The target is the outer membrane protein OmpA-like transmembrane domain-containing protein from Moritella sp.

Target sequence: MKKYLIGLLILSFPLSGISAEQVKSSIAAEQIENTISQNYYSLGVSYLDPVALNASFATTGGYILLGHQFAPAWLDNSDFSIAAESKLSFGLKGEQHIDDYNSGYVIREGKLTYAASLVIKLNYAINDTFTVYATSGIDHFAWQYQLQDQNSVYNNMTFEDSNTAVAWGFGLDYQLTDIAITTEVNALGFNLGLRKTF

Starting minibinder sequence: SSFFDELIERADNKDLTLEEKVKVLVEEFEKHGPSIDEGHTGVMLLADIAYKDNGLTKEEAQKLFRKAMRAHRKYLKERQ

The two are predicted to dock like this:
Amino acid sequence: MKKYLIGLLILSFPLSGISAEQVKSSIAAEQIENTISQNYYSLGVSYLDPVALNASFATTGGYILLGHQFAPAWLDNSDFSIAAESKLSFGLKGEQHIDDYNSGYVIREGKLTYAASLVIKLNYAINDTFTVYATSGIDHFAWQYQLQDQNSVYNNMTFEDSNTAVAWGFGLDYQLTDIAITTEVNALGFNLGLRKTF
Amino acid sequence: SSFFDELIERADNKDLTLEEKVKVLVEEFEKHGPSIDEGHTGVMLLADIAYKDNGLTKEEAQKLFRKAMRAHRKYLKERQ
């Protein structure tokens, strides 16, 4: 019964091909009502070094995230789940380099200032404690460089740019109680944080 | 570094146009093969020099920086 109900939901996912009335009037309707779609948030720290920049200016920062877990019947009784996530990342401390030349030196500081990400997330629950996941979507990120000479005589110019790139990621959740520790390696870098359902 | 010294020597010339300064930068990339970090510093120095020499607004210097950064990424990609 549930195997066929999962198949019916999959067929209706792109088009709403199965009437809501039929689903509602069956045992699948009861299962859909008992399946929990849920919201969650995550907060954490980030080590940002976007692959798309091919650049050597890692940034320490943080992120906030809102997610929504879907509860389609076609995943009922499966260890898989699907979510959508929106994440804002922000840089706090960039990377400095000192470059020497005959008449002096400059200090260059590079920093990812912010990123916005929208992804679809596929989770696989290994057990009640560990879940692994993969993400795909879109990243938009902004970054800057600041140049300082040794005497601050010439300029304190800040140069900025932004990029949009394909988002991808892989992660692990470790469930404690009602909070999970979440860690992720992705196109923008590495994240470590806490996730909570609400 | 000889990359920075030669870049500054050639590009710090108020008689050069923006295009001529960018050409200098690209030629110095090809000549010295700077690291990614050195290349980024070179782009910033070029934009800073042009800001002063060519009387750019901050917005114009920003555009020049983005253009030079794209040229640098192209250079790096072609060497991989």

Every structure and binding outcome described here is a computational prediction, not a measurement.

The working design, meaning the best binder so far, is initially the starting sequence. Its D48, in helix 3, touches target N155, while R66, in helix 4, forms a salt bridge with target D161 and a hydrogen bond to the E160 backbone. Does D48A+R66Y raise, lower or preserve predicted binding?

It lowers it greatly, so the working design stays. The mutant has no reliable docked position. A rigid ring may fit poorly in place of the flexible arginine, but the two edits cannot be judged separately.

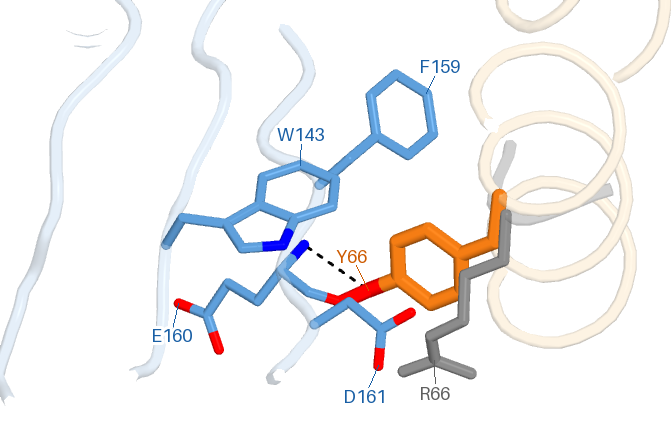
R66Y near target W143, F159, E160 and D161, with the old side chain gray, the new one orange and target residues blue. The close-ups each come from a single predicted structure, whose polar contacts are dashed; the text counts only contacts that most of the models share.

Binder M44, in helix 3, lies against target R108, Y145, Q146, L147 and F159. In helix 4, F65 meets target W143, Y145 and F159, and R66 pairs with D161. Would the binder be expected to bind better or worse after M44F+F65D+R66W?

Much worse, with no dependable pose. One plausible cause is the aspartate at 65, which puts a charge against aromatic rings, where it would shed water without gaining a partner.

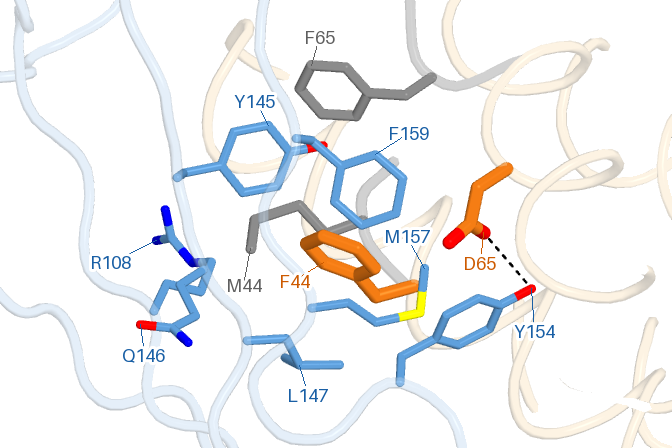
M44F and F65D with target residues including R108, Y145, L147 and F159.

In helix 3, binder D37 touches target S56 and H97 and forms a salt bridge with R108, while K52 only grazes the target loop from V153 to N155. R66 still pairs with target D161. What verdict do the predictions give D37L+K52V+R66K?

Strongly unfavourable: the complex becomes too uncertain to read. Lysine keeps the charge at 66, so suspicion falls more on leucine at 37, which cannot hydrogen-bond through its side chain, though no edit is tested alone.

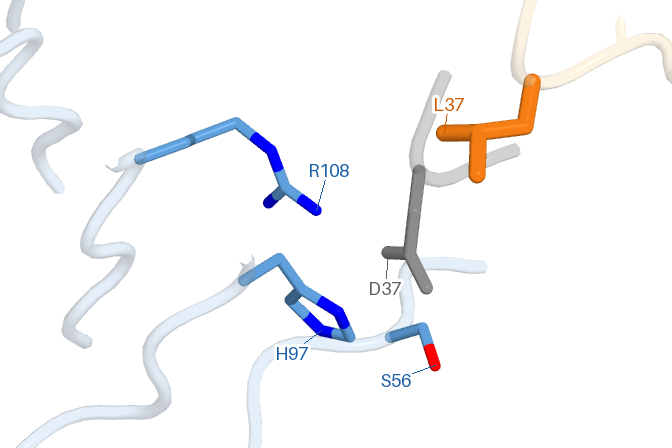
D37L laid onto the earlier design's pose, beside target S56, H97 and R108.

Binder M44 and F65 both rest on target Y145 and F159, with M44 also reaching L147 and F65 reaching W143. Where does the M44D+F65I mutant land relative to the working design in predicted binding?

Far below it, with no convincing placement. Aspartate probably suits this greasy surface poorly, and isoleucine, though hydrophobic, lacks the flat face of phenylalanine.

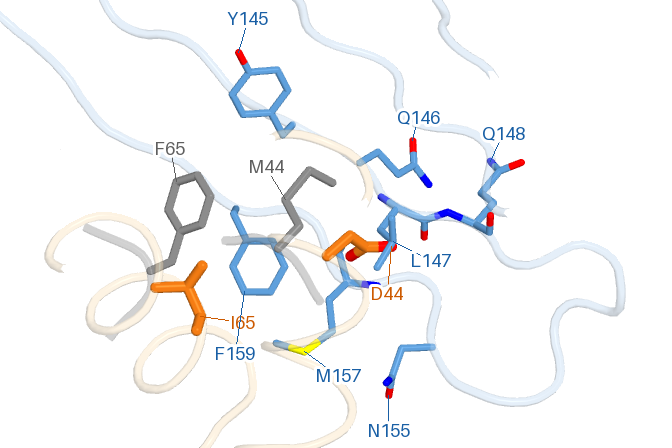
M44D and F65I laid onto the earlier design's pose, with target residues including Y145, L147 and F159.

Along binder helix 3, H40 touches and hydrogen-bonds to target Y145, M44 spans the surface from R108 to F159, and D48 meets N155. Is H40N+M44A+D48A predicted to be harmful or helpful?

Helpful, and this mutant becomes the working design. N40 stays against target Y145 without the hydrogen bond, A44 touches L147 and F159, and A48 meets Y154 and M157. Elsewhere, binder D12 gains a hydrogen bond to target Y154, and binder I36 reaches target A55. Smaller side chains may let the helix settle more snugly, though the credit belongs to the set. D48A, also present in the first mutant, is evidently acceptable in this company.

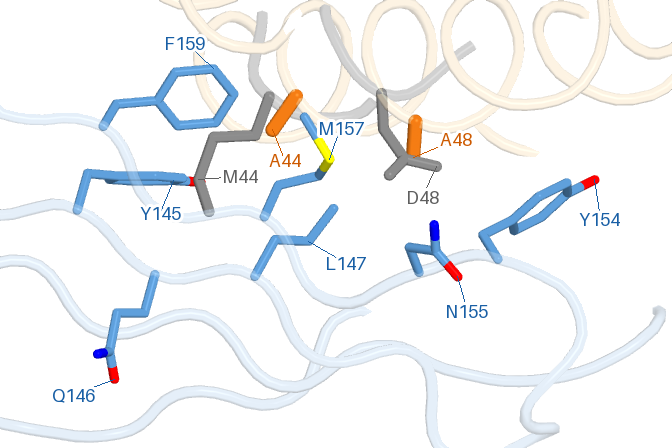
M44A and D48A with target residues including Y145, L147, Y154, M157 and F159.

Binder D37 now hydrogen-bonds to the backbone of target S56 as well as pairing with R108, and F65 remains against target W143, Y145 and F159. Is the D37P+F65I version predicted to be a better binder than the working design?

No, it is a far poorer one and finds no trustworthy pose. Proline removes the carboxylate and may disturb helix 3, while isoleucine again takes away the ring at 65. Either could be responsible.

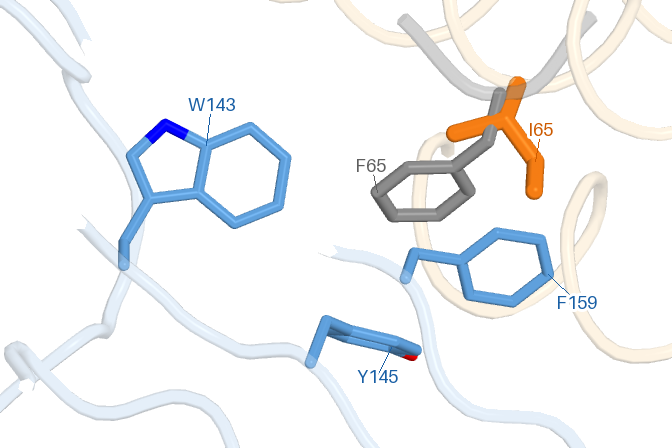
F65I laid onto the earlier design's pose, facing target W143, Y145 and F159.

In binder helix 3, L45 touches target L147, and A48 sits against target Y154 and M157. Is modelled binding raised, lowered or preserved by L45M+A48Y?

It is lowered. M45 contacts target V106 instead, while Y48 keeps the alanine's neighbours, adds V153 and hydrogen-bonds to its backbone. However, binder D12 loses its hydrogen bond to target Y154, and binder Q62 no longer rests against target E160. The tyrosine may win local contacts at the cost of the wider fit.

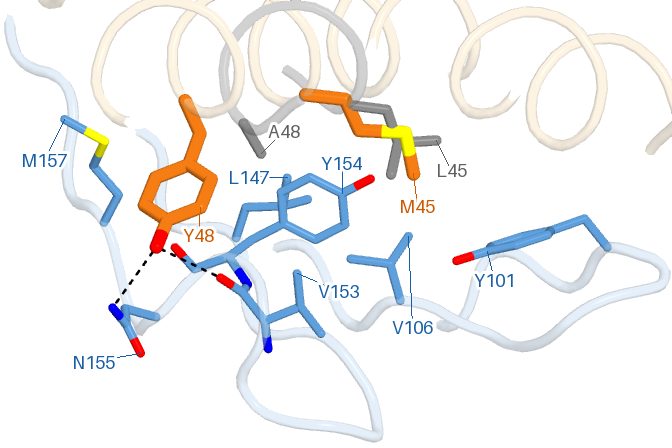
A48Y and L45M with target residues including V106, L147, V153, Y154 and M157.

Binder F4, in helix 1, lies against target D99 and Y101. Q62, in helix 4, touches target F159 and E160 and hydrogen-bonds to the E160 backbone. Should we expect better or worse binding after F4L+Q62N?

Better, and both edits join the working design. L4 only brushes the target, while the shorter N62 keeps the backbone bond and the F159 contact. Binder L45 gains target V106, although binder D5 loses a hydrogen bond to target N102. The contacts do not clearly explain the gain, but the ring at 4 appears dispensable.

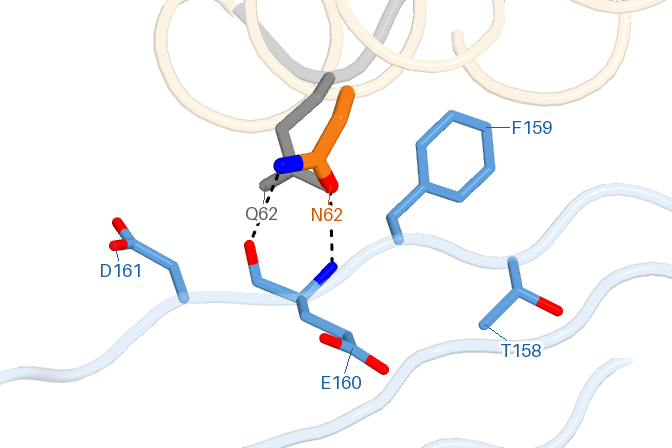
Q62N beside target T158, F159, E160 and D161.

Binder L45 now nestles among target Y101, V106, L147 and Y154, and binder K52 also leans on Y154. How should L45F+K52N be judged for predicted binding?

Unfavourably; binding goes down. F45 touches the same residues as the leucine, N52 trades the Y154 contact for a hydrogen bond to target N155, and binder D37 no longer rests against target R108. The ring brings no new partners and may nudge the helix, or the lysine's long nonpolar stem may be missed.

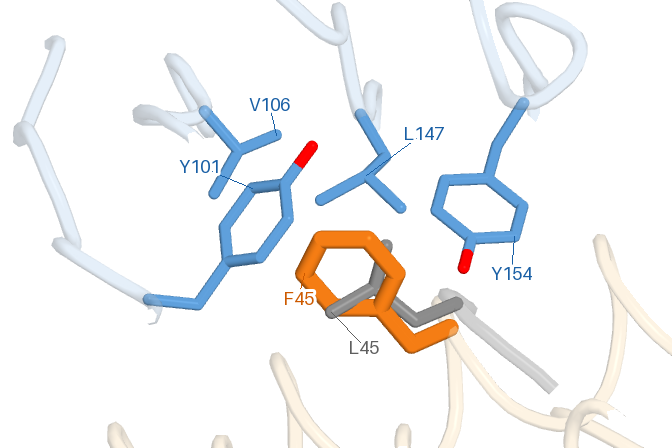
L45F among target Y101, V106, L147 and Y154.

Binder L45 and I49, a helical turn apart, both contact target Y154, and F65 covers the target's W143, Y145 and F159. Where do the predictions place L45Y+I49S+F65P relative to the working design?

Far below it, with no clear binding position. Proline probably disrupts helix 4 as well as removing the ring, and the other edits bring hydroxyl groups into a largely hydrophobic contact.

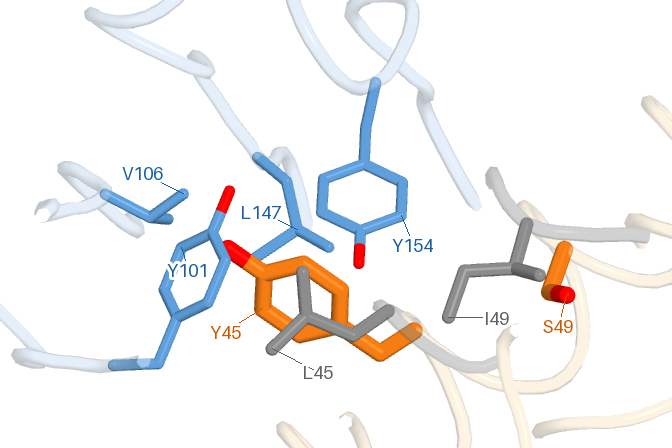
L45Y and I49S with target Y101, V106, L147 and Y154.

Binder D5, in helix 1, touches target Y101 and N102 and hydrogen-bonds to the N102 backbone. Y51, in helix 3, meets target N155, and R73, in helix 4, only skims the target around L53. Is D5E+Y51W+R73Y expected to harm or help binding?

It harms it greatly, although a pose survives. E5 touches only target N102, without the hydrogen bond; W51 shifts to M157, and Y73 meets N54. Binder L4 and K52 pick up target D99 and V153, respectively, but binder D12 loses its contact with target Y154 and binder D37 lets go of target S56. Losses so far apart suggest that the whole binder has shifted.

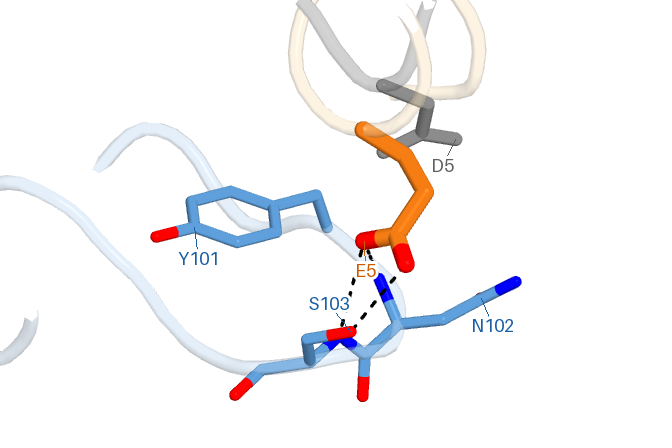
D5E beside target Y101, N102 and S103.

In binder helix 4, R66 touches target D161 and forms a salt bridge with it, whereas A71 has no lasting contact with the target. Do the predictions make R66L+A71L a better binder than the working design?

Yes, and it becomes the new working design. L66 gives up the salt bridge but lies against target W143 as well as D161, while L71 stays clear of the interface. Binder D37 gains a hydrogen bond to target S56, and binder A44 and Y51 gain contacts with target Y145 and M157, respectively. Covering the tryptophan may be worth more than an exposed charge pair, though L71 could contribute by steadying the binder's fold.

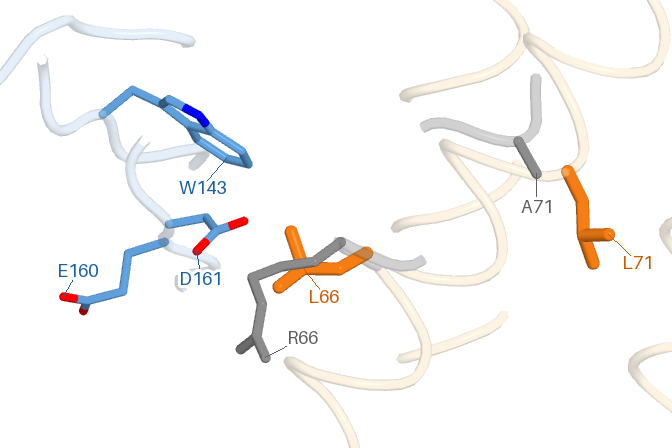
R66L and A71L, with target W143, E160 and D161.

Binder N40 and F65 both touch target Y145, and F65 also meets W143 and F159. Will N40T+F65Y raise, lower or preserve computed binding?

It lowers it. Both new side chains keep their predecessors' partners, but hydrogen bonds disappear between binder D37 and target S56 and between binder T41 and target Y145 (the one involving backbone). Binder L45 also loses target Y101. The added hydroxyl at 65 or the branched threonine may subtly alter how the helices sit.

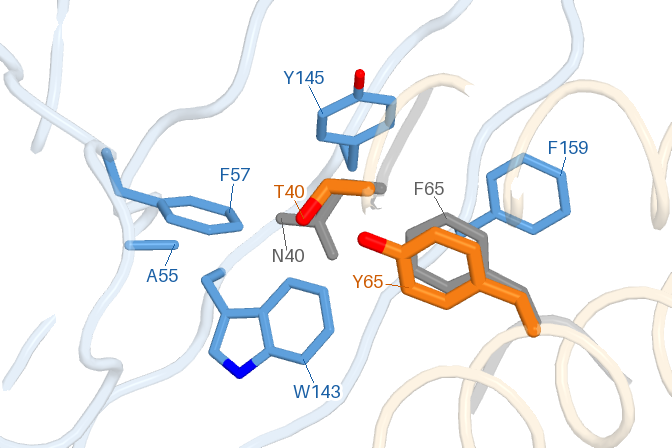
F65Y and N40T with target A55, F57, W143, Y145 and F159.

Binder I36, in helix 3, touches target A55, L66 touches target W143 and D161, and L71 makes no persistent contact. Is binding predicted to be better or worse after I36V+L66R+L71A?

Worse. V36 meets target N54 instead, and binder R73 gains target L53. A71 remains away from the target, and R66 recovers its salt bridge but leaves W143. This supports the value of the two leucines, although the accompanying I36V prevents a clean test.

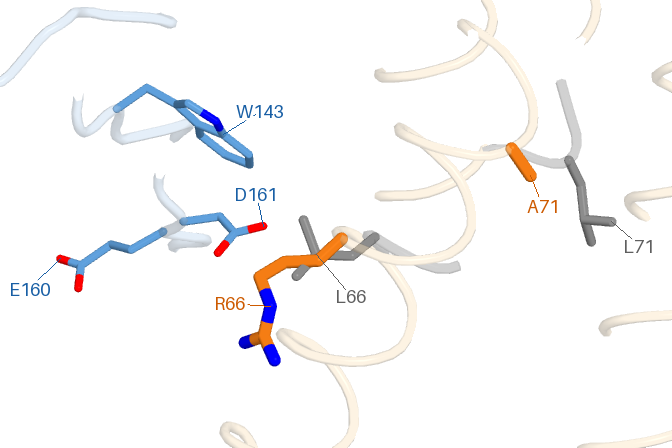
L66R and L71A, with target W143, E160 and D161.

Binder L4 has only a glancing contact with target D99 to Y101. D5 touches target Y101 and N102 and hydrogen-bonds to the N102 backbone, and N62 bonds to the target's E160 backbone. What is the predicted verdict on L4A+D5L+N62L?

Strongly unfavourable, with no credible docking. Leucine side chains cannot supply either hydrogen bond, so the binder probably loses polar anchors on both helix 1 and helix 4.

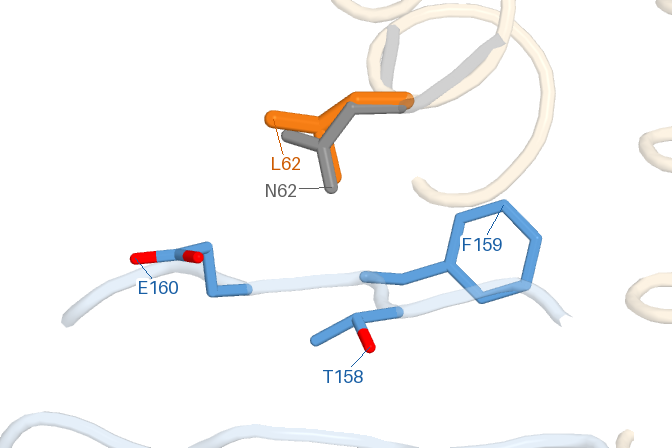
N62L laid onto the earlier design's pose, beside target T158, F159 and E160.

Binder T41, in helix 3, hydrogen-bonds to target D99, R108 and Y145, and nearby A44 fits against target Y145, L147 and F159. Where is T41Q+A44F expected to land relative to the working design?

Far below it; its position on the target is unresolved. Glutamine is polar but probably too long to reproduce the threonine's bonds, and phenylalanine may crowd the place where alanine now fits.

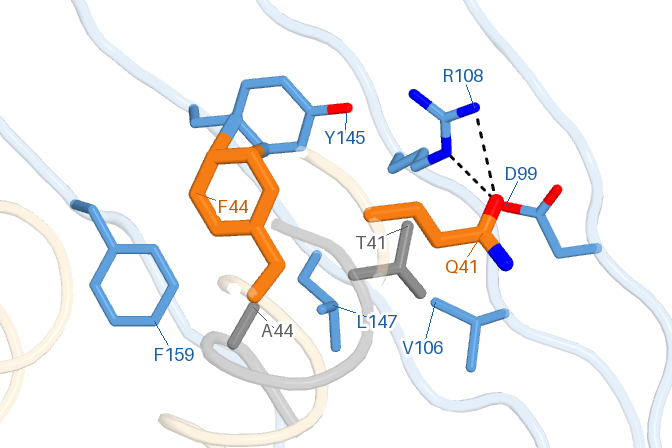
T41Q and A44F among target D99, V106, R108, Y145, L147 and F159.

Binder A48 touches target M157, F65 lies on target W143, Y145 and F159, and L66 adjoins target W143 and D161. Is A48N+F65I+L66S harmful or helpful in the predictions?

Very harmful, leaving no well-defined complex. Polar side chains replace nonpolar contacts at 48 and 66, and the ring at 65 goes too. Every mutant containing F65I has fared badly, which implicates it, though it never appears alone.

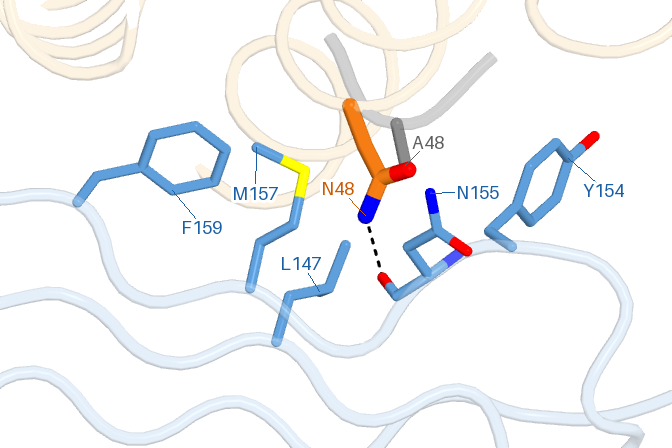
A48N near target L147, Y154, N155, M157 and F159.

Binder T41 holds its hydrogen bonds to target D99, R108 and Y145, A44 sits against target Y145, L147 and F159, and K58, in helix 4, has no regular target partner. Is the T41K+A44M+K58S version expected to bind better than the working design?

No, it is much poorer and cannot be placed reliably. The starting design docks with methionine at 44, so lysine at 41 is the likelier culprit: it replaces a compact hydroxyl-bearing side chain with a long, positive one beside target R108.

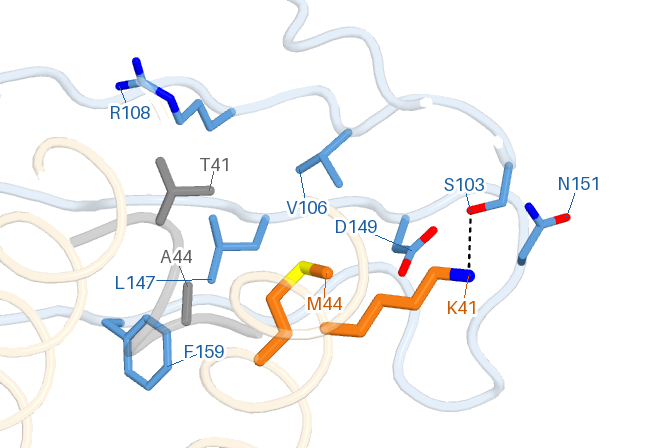
A44M and T41K with target residues including V106, R108, L147 and F159.

The best design overall carries F4L, H40N, M44A, D48A, Q62N, R66L and A71L. It is predicted to bind far better than the starting design, and its modelled interface is confident.

Final sequence: SSFLDELIERADNKDLTLEEKVKVLVEEFEKHGPSIDEGNTGVALLAAIAYKDNGLTKEEANKLFLKAMRLHRKYLKERQ

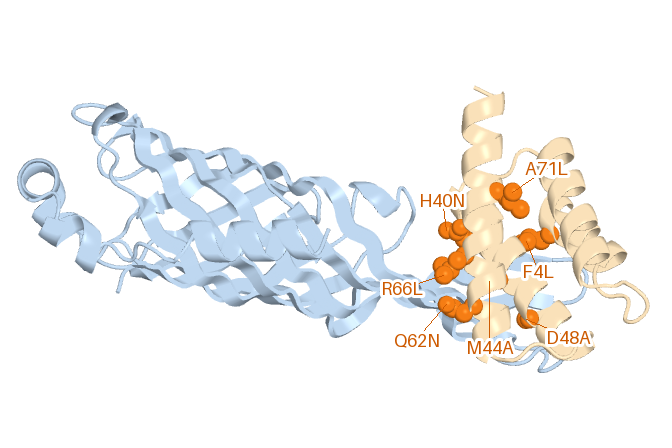
The final complex, with the target pale blue, the binder pale orange and side chains that differ from the start shown as orange spheres.

The predictions favour a binder that lays helices 3 and 4 closely over the target's hydrophobic strand surface. They prefer phenylalanine at binder position 65 against target W143, Y145 and F159, with leucine at 66 extending the cover of W143. Helix 3 does best with alanines at 44 and 48, facing target L147, F159 and M157, and leucine at 45 among target Y101, V106, L147 and Y154.

Around this core, they favour short polar side chains: binder T41 for target D99, R108 and Y145, binder D37 for target S56, and binder N40 beside target Y145. Binder D5 and N62 hold the target backbone at N102 and E160, and binder D12 bonds to target Y154.

They disfavour charges on the hydrophobic patch, prolines in the contacting helices, rings at 44, 45 or 48, long side chains at 41, and nonpolar replacements for the polar anchors. Since every mutant combines edits, these preferences for single positions remain inferences.